Improving a Minibinder Against a Bacteroidales Transcriptional Regulator

The target is a helix-turn-helix transcriptional regulator from Bacteroidales, or possibly one domain of it.

Target sequence: MCLYTPAIGSERSVIVNPVTSKTIYIDDIDSNNILSDREKEILKMIDLGFSSKEISANLNISIFTVSRHRQNILEKLQAKNSLQACCTAKSLKIL

Starting minibinder: SPEIELSASIVSRLRRALRAGRPESEVTRVLVGEFRDQVDASDEDLRLAAESTARVLARDPGARLVIVLSSSGNVFNIRLNPSGSPSNN

Structure prediction before any mutation:
């Protein structure tokens, strides 16, 4: 049996994807841990309008690695595209 | 992203109705009306956001923010204000 007790004053967010019927519950204490540091960095660059090539060059990583991180971000945020991922991350105060 | 705010009184009323056994479809209908008053979105997006919110209200008393990822690509932010939130100070 798993017991959950929210901290006093904490805000819990719920991501609902009605297409997949998936629901993710995020305590505001844990929102910073949904994405890795590298994933947050990449998502910030996407939000600023950087292409995958520019991200690859700026972070000195392969474009294949950028693509893998972008896919992981979409999966973790249940987003269908980068615009939706950026919007969701801003709602969660990750960006 | 469309932003929707539900007052503490509305949230409390709808949660009580759900605890009393009222169907989620009834709560969804109320929420569609509330959402239509606050955002300009397609009927399908409003229905999906309202259905998702009704489900969260039924299952998670601690939820404060519902983020609905619509198939159209919109991201709906539905704030569920808690009982005792300041409203008129």
């Amino acid at each position: 049996m798993c017991l959950y007790t929210p901290a006093i004053g904490s805000e819990r967010s719920v991501i609902v994807n009605p297409v997949t019927s998936k629901t993710i519950y995020i305590d505001d204490i844990d929102s910073n841990n949904i994405l890795s540091d590298r994933e947050k960095e990449i998502l910030k660059m996407i939000d600023l309008g950087f292409s995958s090539k520019e991200i690859s060059a700026n972070l000195n990583i392969s474009i294949f690695t950028v693509s893998r991180h972008r896919q992981n971000i979409l999966e973790k945020l249940q987003a269908k595209n980068s615009l939706q991922a950026c919007c969701t991350a801003k709602s969660l105060k990750i960006l | 992203s469309p932003e929707i705010e539900l007052s503490a009184s509305i949230v409390s009323r709808l949660r009580r109705a759900l605890r009393a056994g009222r169907p989620e479809s009834e709560v969804t209908r109320v929420l569609v009306g509330e959402f239509r008053d606050q955002v300009d979105a397609s009927d399908e997006d409003l229905r999906l956001a309202a259905e998702s919110t009704a489900r969260v209200l039924a299952r998670d008393p601690g939820a404060r923010l519902v983020i609905v990822l619509s198939s159209s690509g919109n991201v709906f932010n539905i704030r569920l204000n808690p009982s005792g939130s300041p409203s008129n100070n």

All structures and binding outcomes here are computed predictions, not experimental measurements.

1. Compared with the starting design, the binder carrying L69N shows a gain in predicted affinity. Leu69, on the binder's second strand, rests against target Ile15, Asn17, Gln78 and Gln84. Asparagine gives up the first two contacts and keeps the backbone pairing with target Val16, while adding hydrogen bonds to Thr88 and the backbone of Leu77 and Gln78. An amide probably suits this site because it satisfies polar groups that leucine cannot. This variant becomes the reference, the design on which further replacements are made and judged.

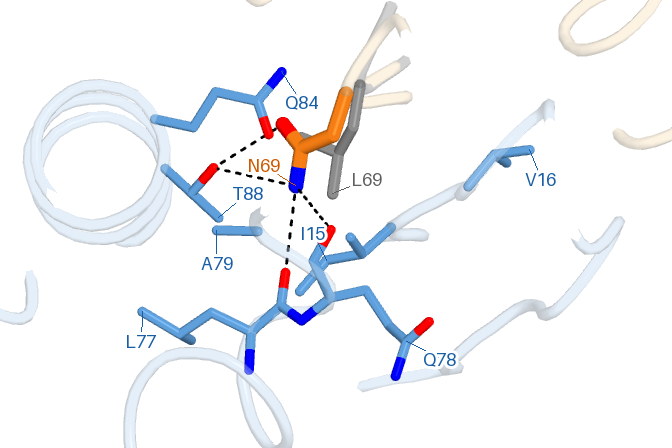
L69N, with the old side chain in gray, the new one in orange, and target residues including Leu77, Gln78 and Thr88 in blue. The close-ups each come from a single predicted structure, whose polar contacts are dashed; the text goes by what most predictions agree on, which may be fewer bonds.

2. Applied to the reference, R64K is predicted to leave binding about the same. In this binder loop, lysine touches target Glu11 and pairs with the backbone of Arg12, just as arginine does. The two long, positive side chains seem interchangeable, and Arg64 stays.

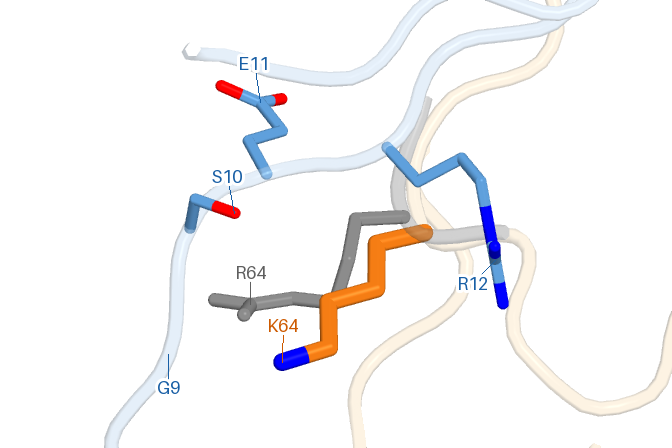
R64K beside target Glu11 and Arg12.

3. G84I makes little difference to modelled binding. Neither glycine nor isoleucine at this binder loop position keeps a lasting contact with the target, so the added hydrophobic surface apparently goes unused. The reference is unchanged.

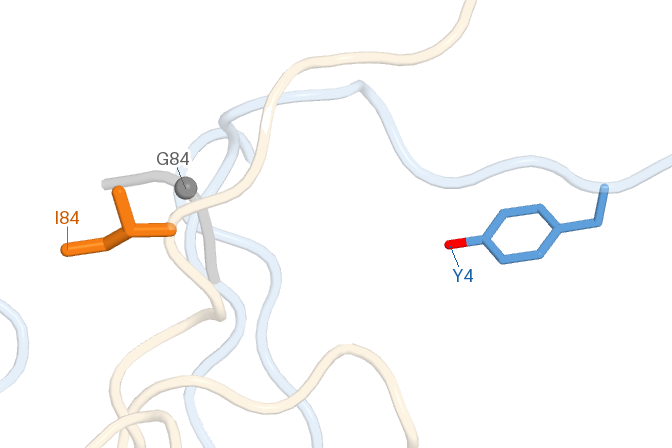
G84I with target Tyr4.

4. The I67Q variant is dropped, as it is predicted to bind far worse. Ile67, on the binder's second strand, pairs with the backbone of target Val14 and Val16 and nestles among Ile15, Thr88, Ser91 and Leu92. With glutamine, the binder cannot be placed reliably. A polar amide is probably a poor match for this largely hydrophobic pocket.

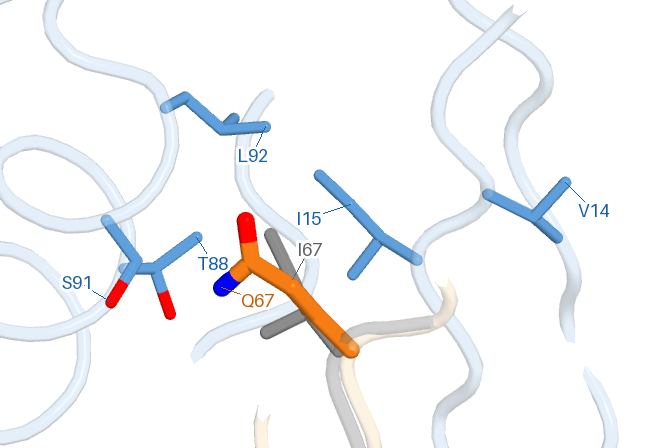
I67Q among target Ile15, Thr88, Ser91 and Leu92.

5. The S71L variant is expected to bind the target worse. This binder loop residue keeps its backbone hydrogen bond to target Lys80, and leucine adds contact with Val19. The extra bulk may cost the loop more than the new contact repays, and serine stays.

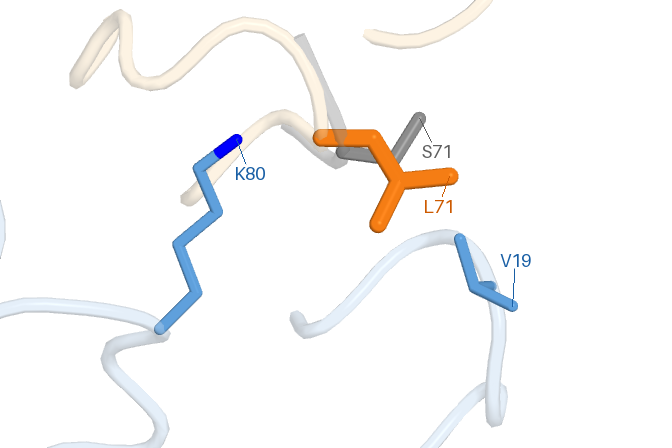
S71L near target Val19 and Lys80.

6. With L65D, the binder underperforms the reference in predicted binding and is set aside. Leu65, on the binder's second strand, lies against target Ser13 and Ser91. Aspartate adds a hydrogen bond to Ser13 and backbone pairing with target Arg12, but loses Ser91; elsewhere, binder Ser1 meets target Cys87. Its shorter reach, or the cost of partly burying a charge, may outweigh these gains.

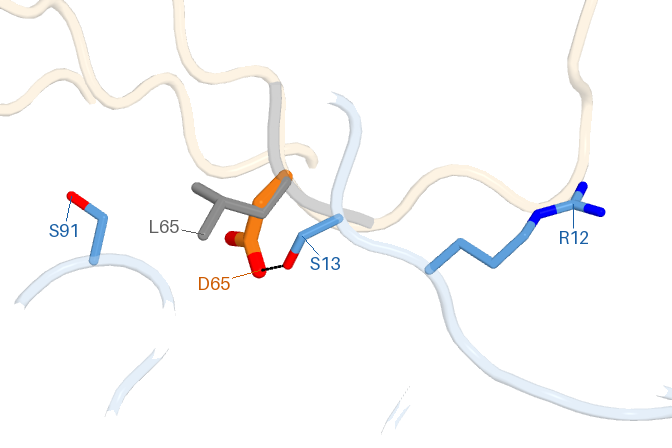
L65D with target Arg12, Ser13 and Ser91.

7. Relative to the reference, the binder carrying I67V shows a loss of computed affinity. Valine preserves the strand's backbone pairing but loses the contacts with target Ile15, Thr88, Ser91 and Leu92. Although only one carbon smaller, it appears too short to fill the pocket, and the binder keeps Ile67.

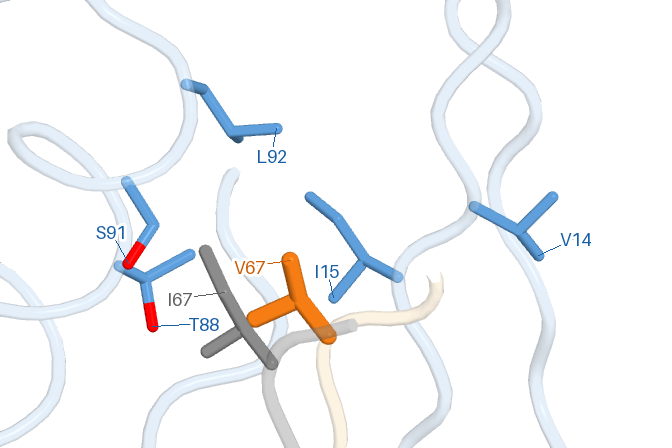
I67V among target Ile15, Thr88, Ser91 and Leu92.

8. Applied to the reference, S71A is predicted to favor binding. The hydrogen bond to target Lys80 comes from the binder's backbone and survives removal of the hydroxyl. The unchanged contacts do not explain the gain, though a small nonpolar side chain may suit this loop. The reference now carries L69N+S71A.

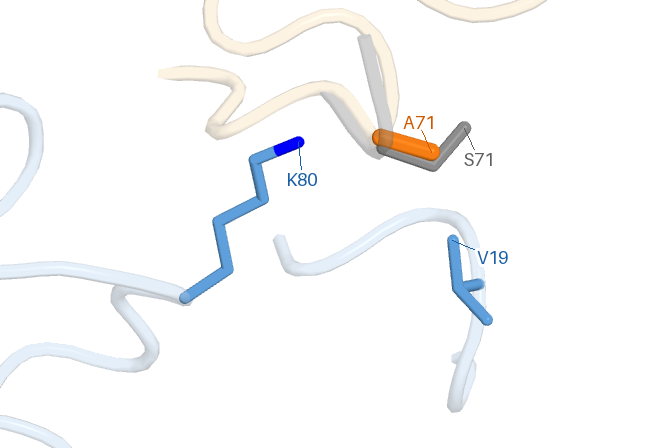
S71A near target Val19 and Lys80.

9. L65E makes modelled binding weaker and is not kept. Glutamate retains the contact with target Ser13 and the backbone pairing with Val14, and adds a hydrogen bond to Ser13, while binder Ile67 loses touch with target Thr88. As in round 6, a new hydrogen bond seems not to pay for a negative charge here.

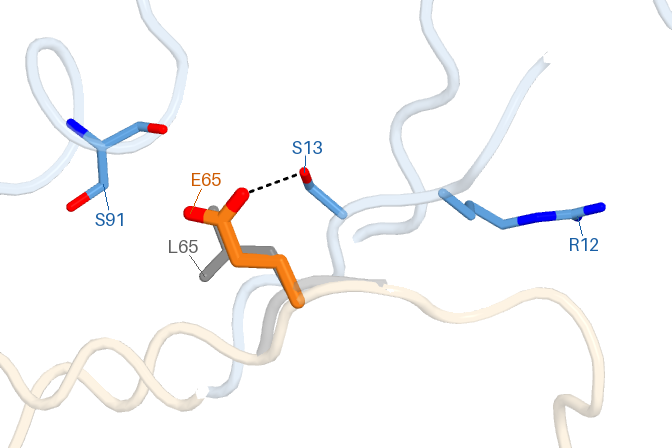
L65E with target Arg12, Ser13 and Ser91.

10. The R64L variant is discarded, with a lower predicted affinity. Leucine still touches target Glu11 and pairs with the backbone of Arg12. Elsewhere, binder Arg79 gains a salt bridge to Glu11, and binder Ile67 loses target Thr88. Removing a positive charge beside the acidic Glu11 may be the cause, which would fit the tolerance of lysine.

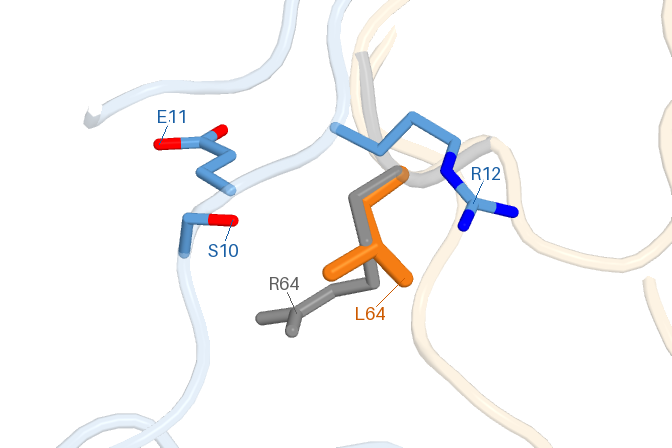
R64L beside target Glu11 and Arg12, with the old binder overlaid on the new pose.

11. The R64N variant is expected to bind worse. Asparagine keeps the loop's contacts and adds a hydrogen bond to the backbone of target Arg12, and binder Arg79 again forms a salt bridge with target Glu11. Uncharged residues, polar and nonpolar alike, now fall short, suggesting that a long, positive side chain matters. The binder retains Arg64.

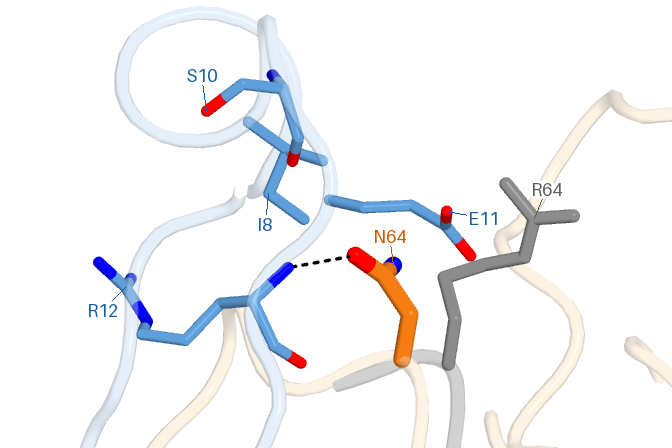
R64N beside target Ser10, Glu11 and Arg12.

12. With N69E, the binder falls far below the reference in computed binding. Binder Asn69 hydrogen-bonds to target Thr88 and the backbone of Leu77 and Gln78, whereas glutamate yields no dependable model of the complex. It is longer, charged and unable to donate hydrogen bonds to backbone carbonyls, any of which could be responsible. Asparagine stays.

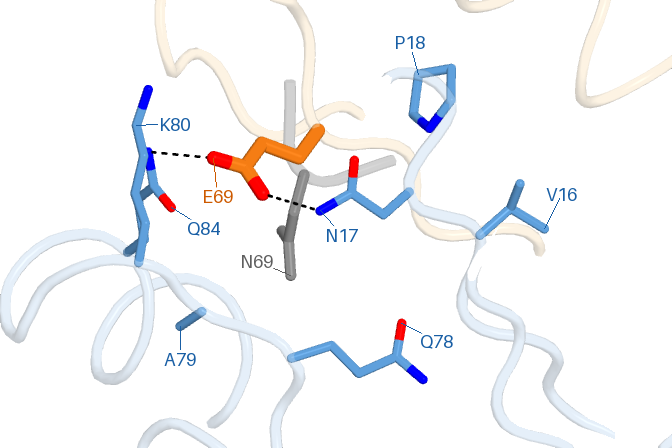
N69E with target Val16, Asn17, Gln78 and Gln84.

13. Against the reference, the binder carrying L65S shows a large loss of predicted affinity and is set aside. Serine pairs with the backbone of target Arg12 and Val14 but no longer leans on Ser13. Binder Ile67 also loses target Thr88, and binder Asn77 loses its hydrogen bond to target Ser91. So small a side chain probably leaves a gap.

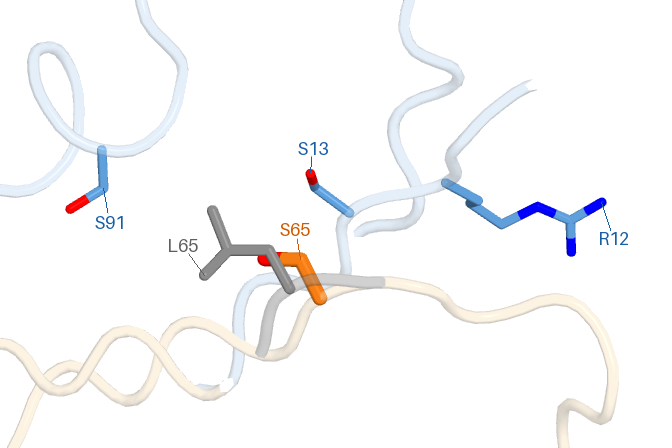
L65S with target Arg12, Ser13 and Ser91.

14. Applied to the reference, V75Y strongly disfavors modelled binding. Val75, on the binder's third strand, sits against Gln84 and Cys87 of a target helix. Tyrosine keeps only Cys87, although the backbone of binder Gly73 gains a hydrogen bond to Gln84. The ring is probably too large for the space between strand and helix, and valine remains.

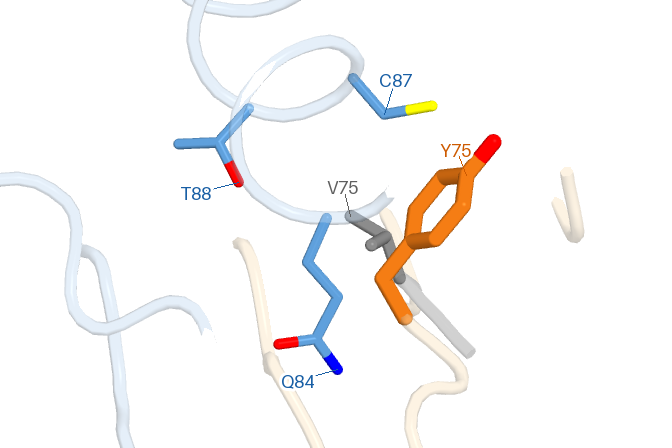
V75Y with target Gln84, Cys87 and Thr88.

15. L65Q makes predicted binding much stronger. Glutamine keeps leucine's contacts with target Ser13 and Val14 and adds hydrogen bonds to Ser13 and the backbone of Ser91. Binder Asn77 trades its hydrogen bond to Ser91 for simple contact. Binder Ile67 loses target Thr88, so that loss alone is unlikely to explain rounds 9 and 13. Glutamine seems to link the target's strand and helix by offering the reach that serine lacks and a neutral hydrogen-bond donor that the acids lack. The reference becomes L65Q+L69N+S71A.

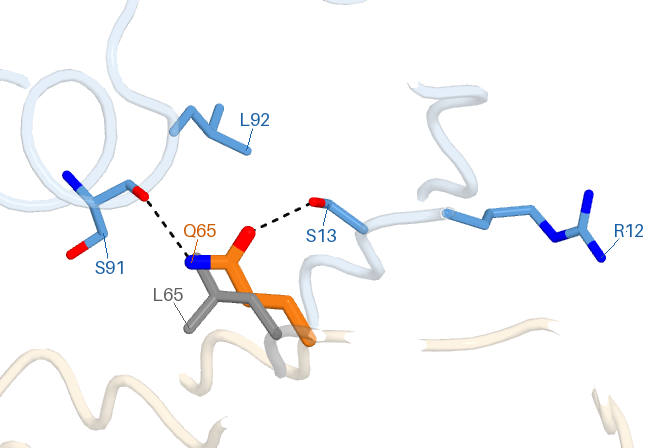
L65Q with target Arg12, Ser13, Ser91 and Leu92.

16. The S87H variant brings no clear gain or loss in computed affinity. The position lies in the loop near the binder's C-terminus, where neither residue engages the target consistently. As in round 3, the replacement is not carried forward.

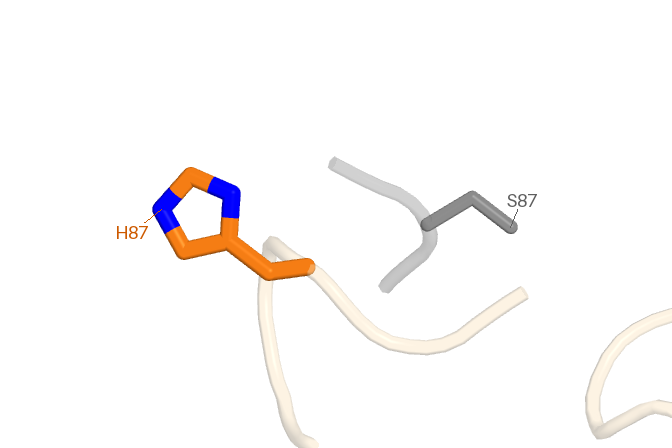
S87H, with no target residue near enough to be drawn.

17. The S52M variant is expected to bind less well. Ser52, on the binder's third helix, touches target Val16, and methionine reaches Pro18 as well. The contacts do not account for the loss, although crowding by the longer side chain is possible. Serine stays.

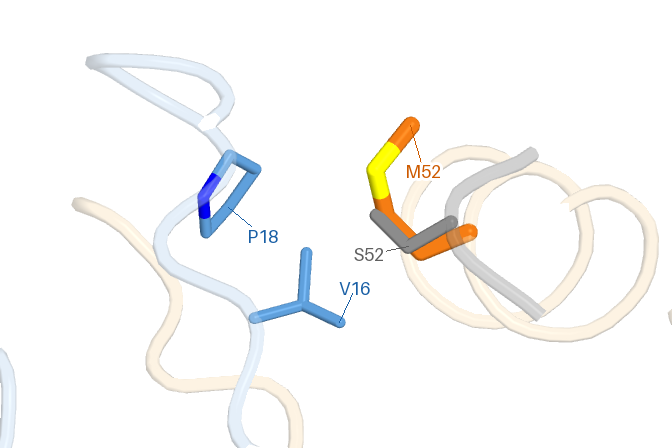
S52M beside target Val16 and Pro18.

18. With A71I, the binder greatly underperforms the reference in predicted binding. Isoleucine keeps the backbone hydrogen bond to target Lys80 and reaches Val19, while binder Arg79 gains a salt bridge to target Glu11. Together with leucine in round 5, this suggests that the loop accommodates branched bulk poorly. Alanine is retained.

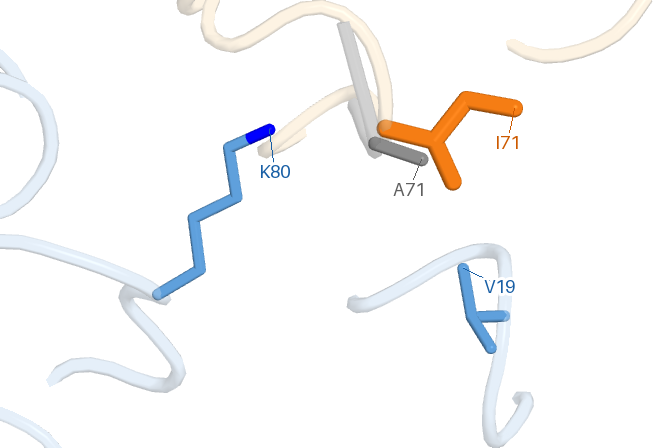
A71I near target Val19 and Lys80.

19. Compared with the reference, the binder carrying G73Q shows a large loss of modelled affinity and is not kept. Gly73, on the binder's third strand, only grazes target Lys80 and Gln84, yet with glutamine the binder's placement becomes uncertain. Glycine may allow a close approach or a backbone shape that glutamine cannot.

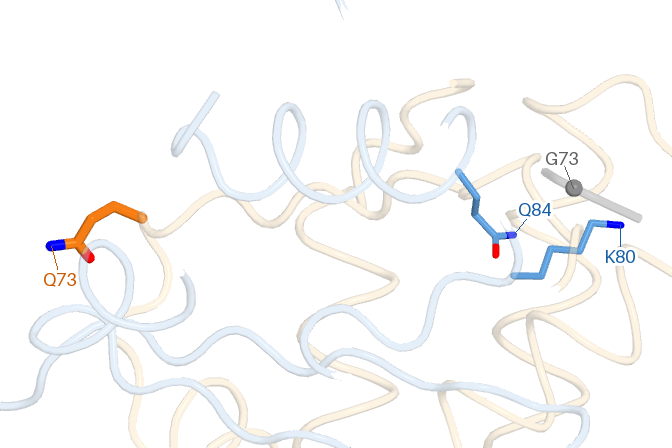
G73Q near target Lys80 and Gln84, with the variant overlaid on the earlier design's pose.

The best design overall carries L65Q+L69N+S71A. It is predicted to bind far better than the starting design, and its interface is modelled with confidence.

Final sequence: SPEIELSASIVSRLRRALRAGRPESEVTRVLVGEFRDQVDASDEDLRLAAESTARVLARDPGARQVIVNSASGNVFNIRLNPSGSPSNN

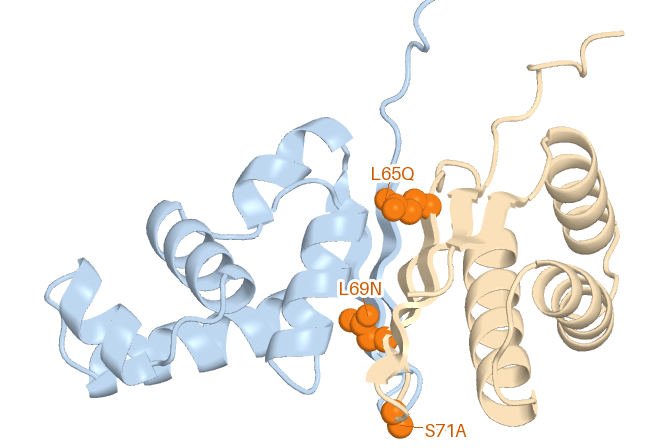
The final complex, with the target in pale blue, the binder in pale orange and the side chains of L65Q+L69N+S71A as orange spheres.

The predictions favor a binder whose second strand and preceding loop pair with the target backbone at Arg12, Val14 and Val16, while side chains reach across to the helix bearing target Thr88 and Ser91. Along that binder strand, they favor an isoleucine at 67 to fill the hydrophobic pocket, flanked by neutral amides: glutamine at 65 and asparagine at 69. Around this core they prefer arginine or lysine at 64 and compact binder residues elsewhere, namely Ser52, Ala71, Gly73 and Val75.

They disfavor negative charge at binder positions 65 and 69, a short side chain at 65, a smaller or polar one at 67, and loss of the positive charge at 64. Replacements at 84 and 87 change little. Added bulk at 52, 71, 73 or 75 is predicted to weaken binding, even where it creates new contacts.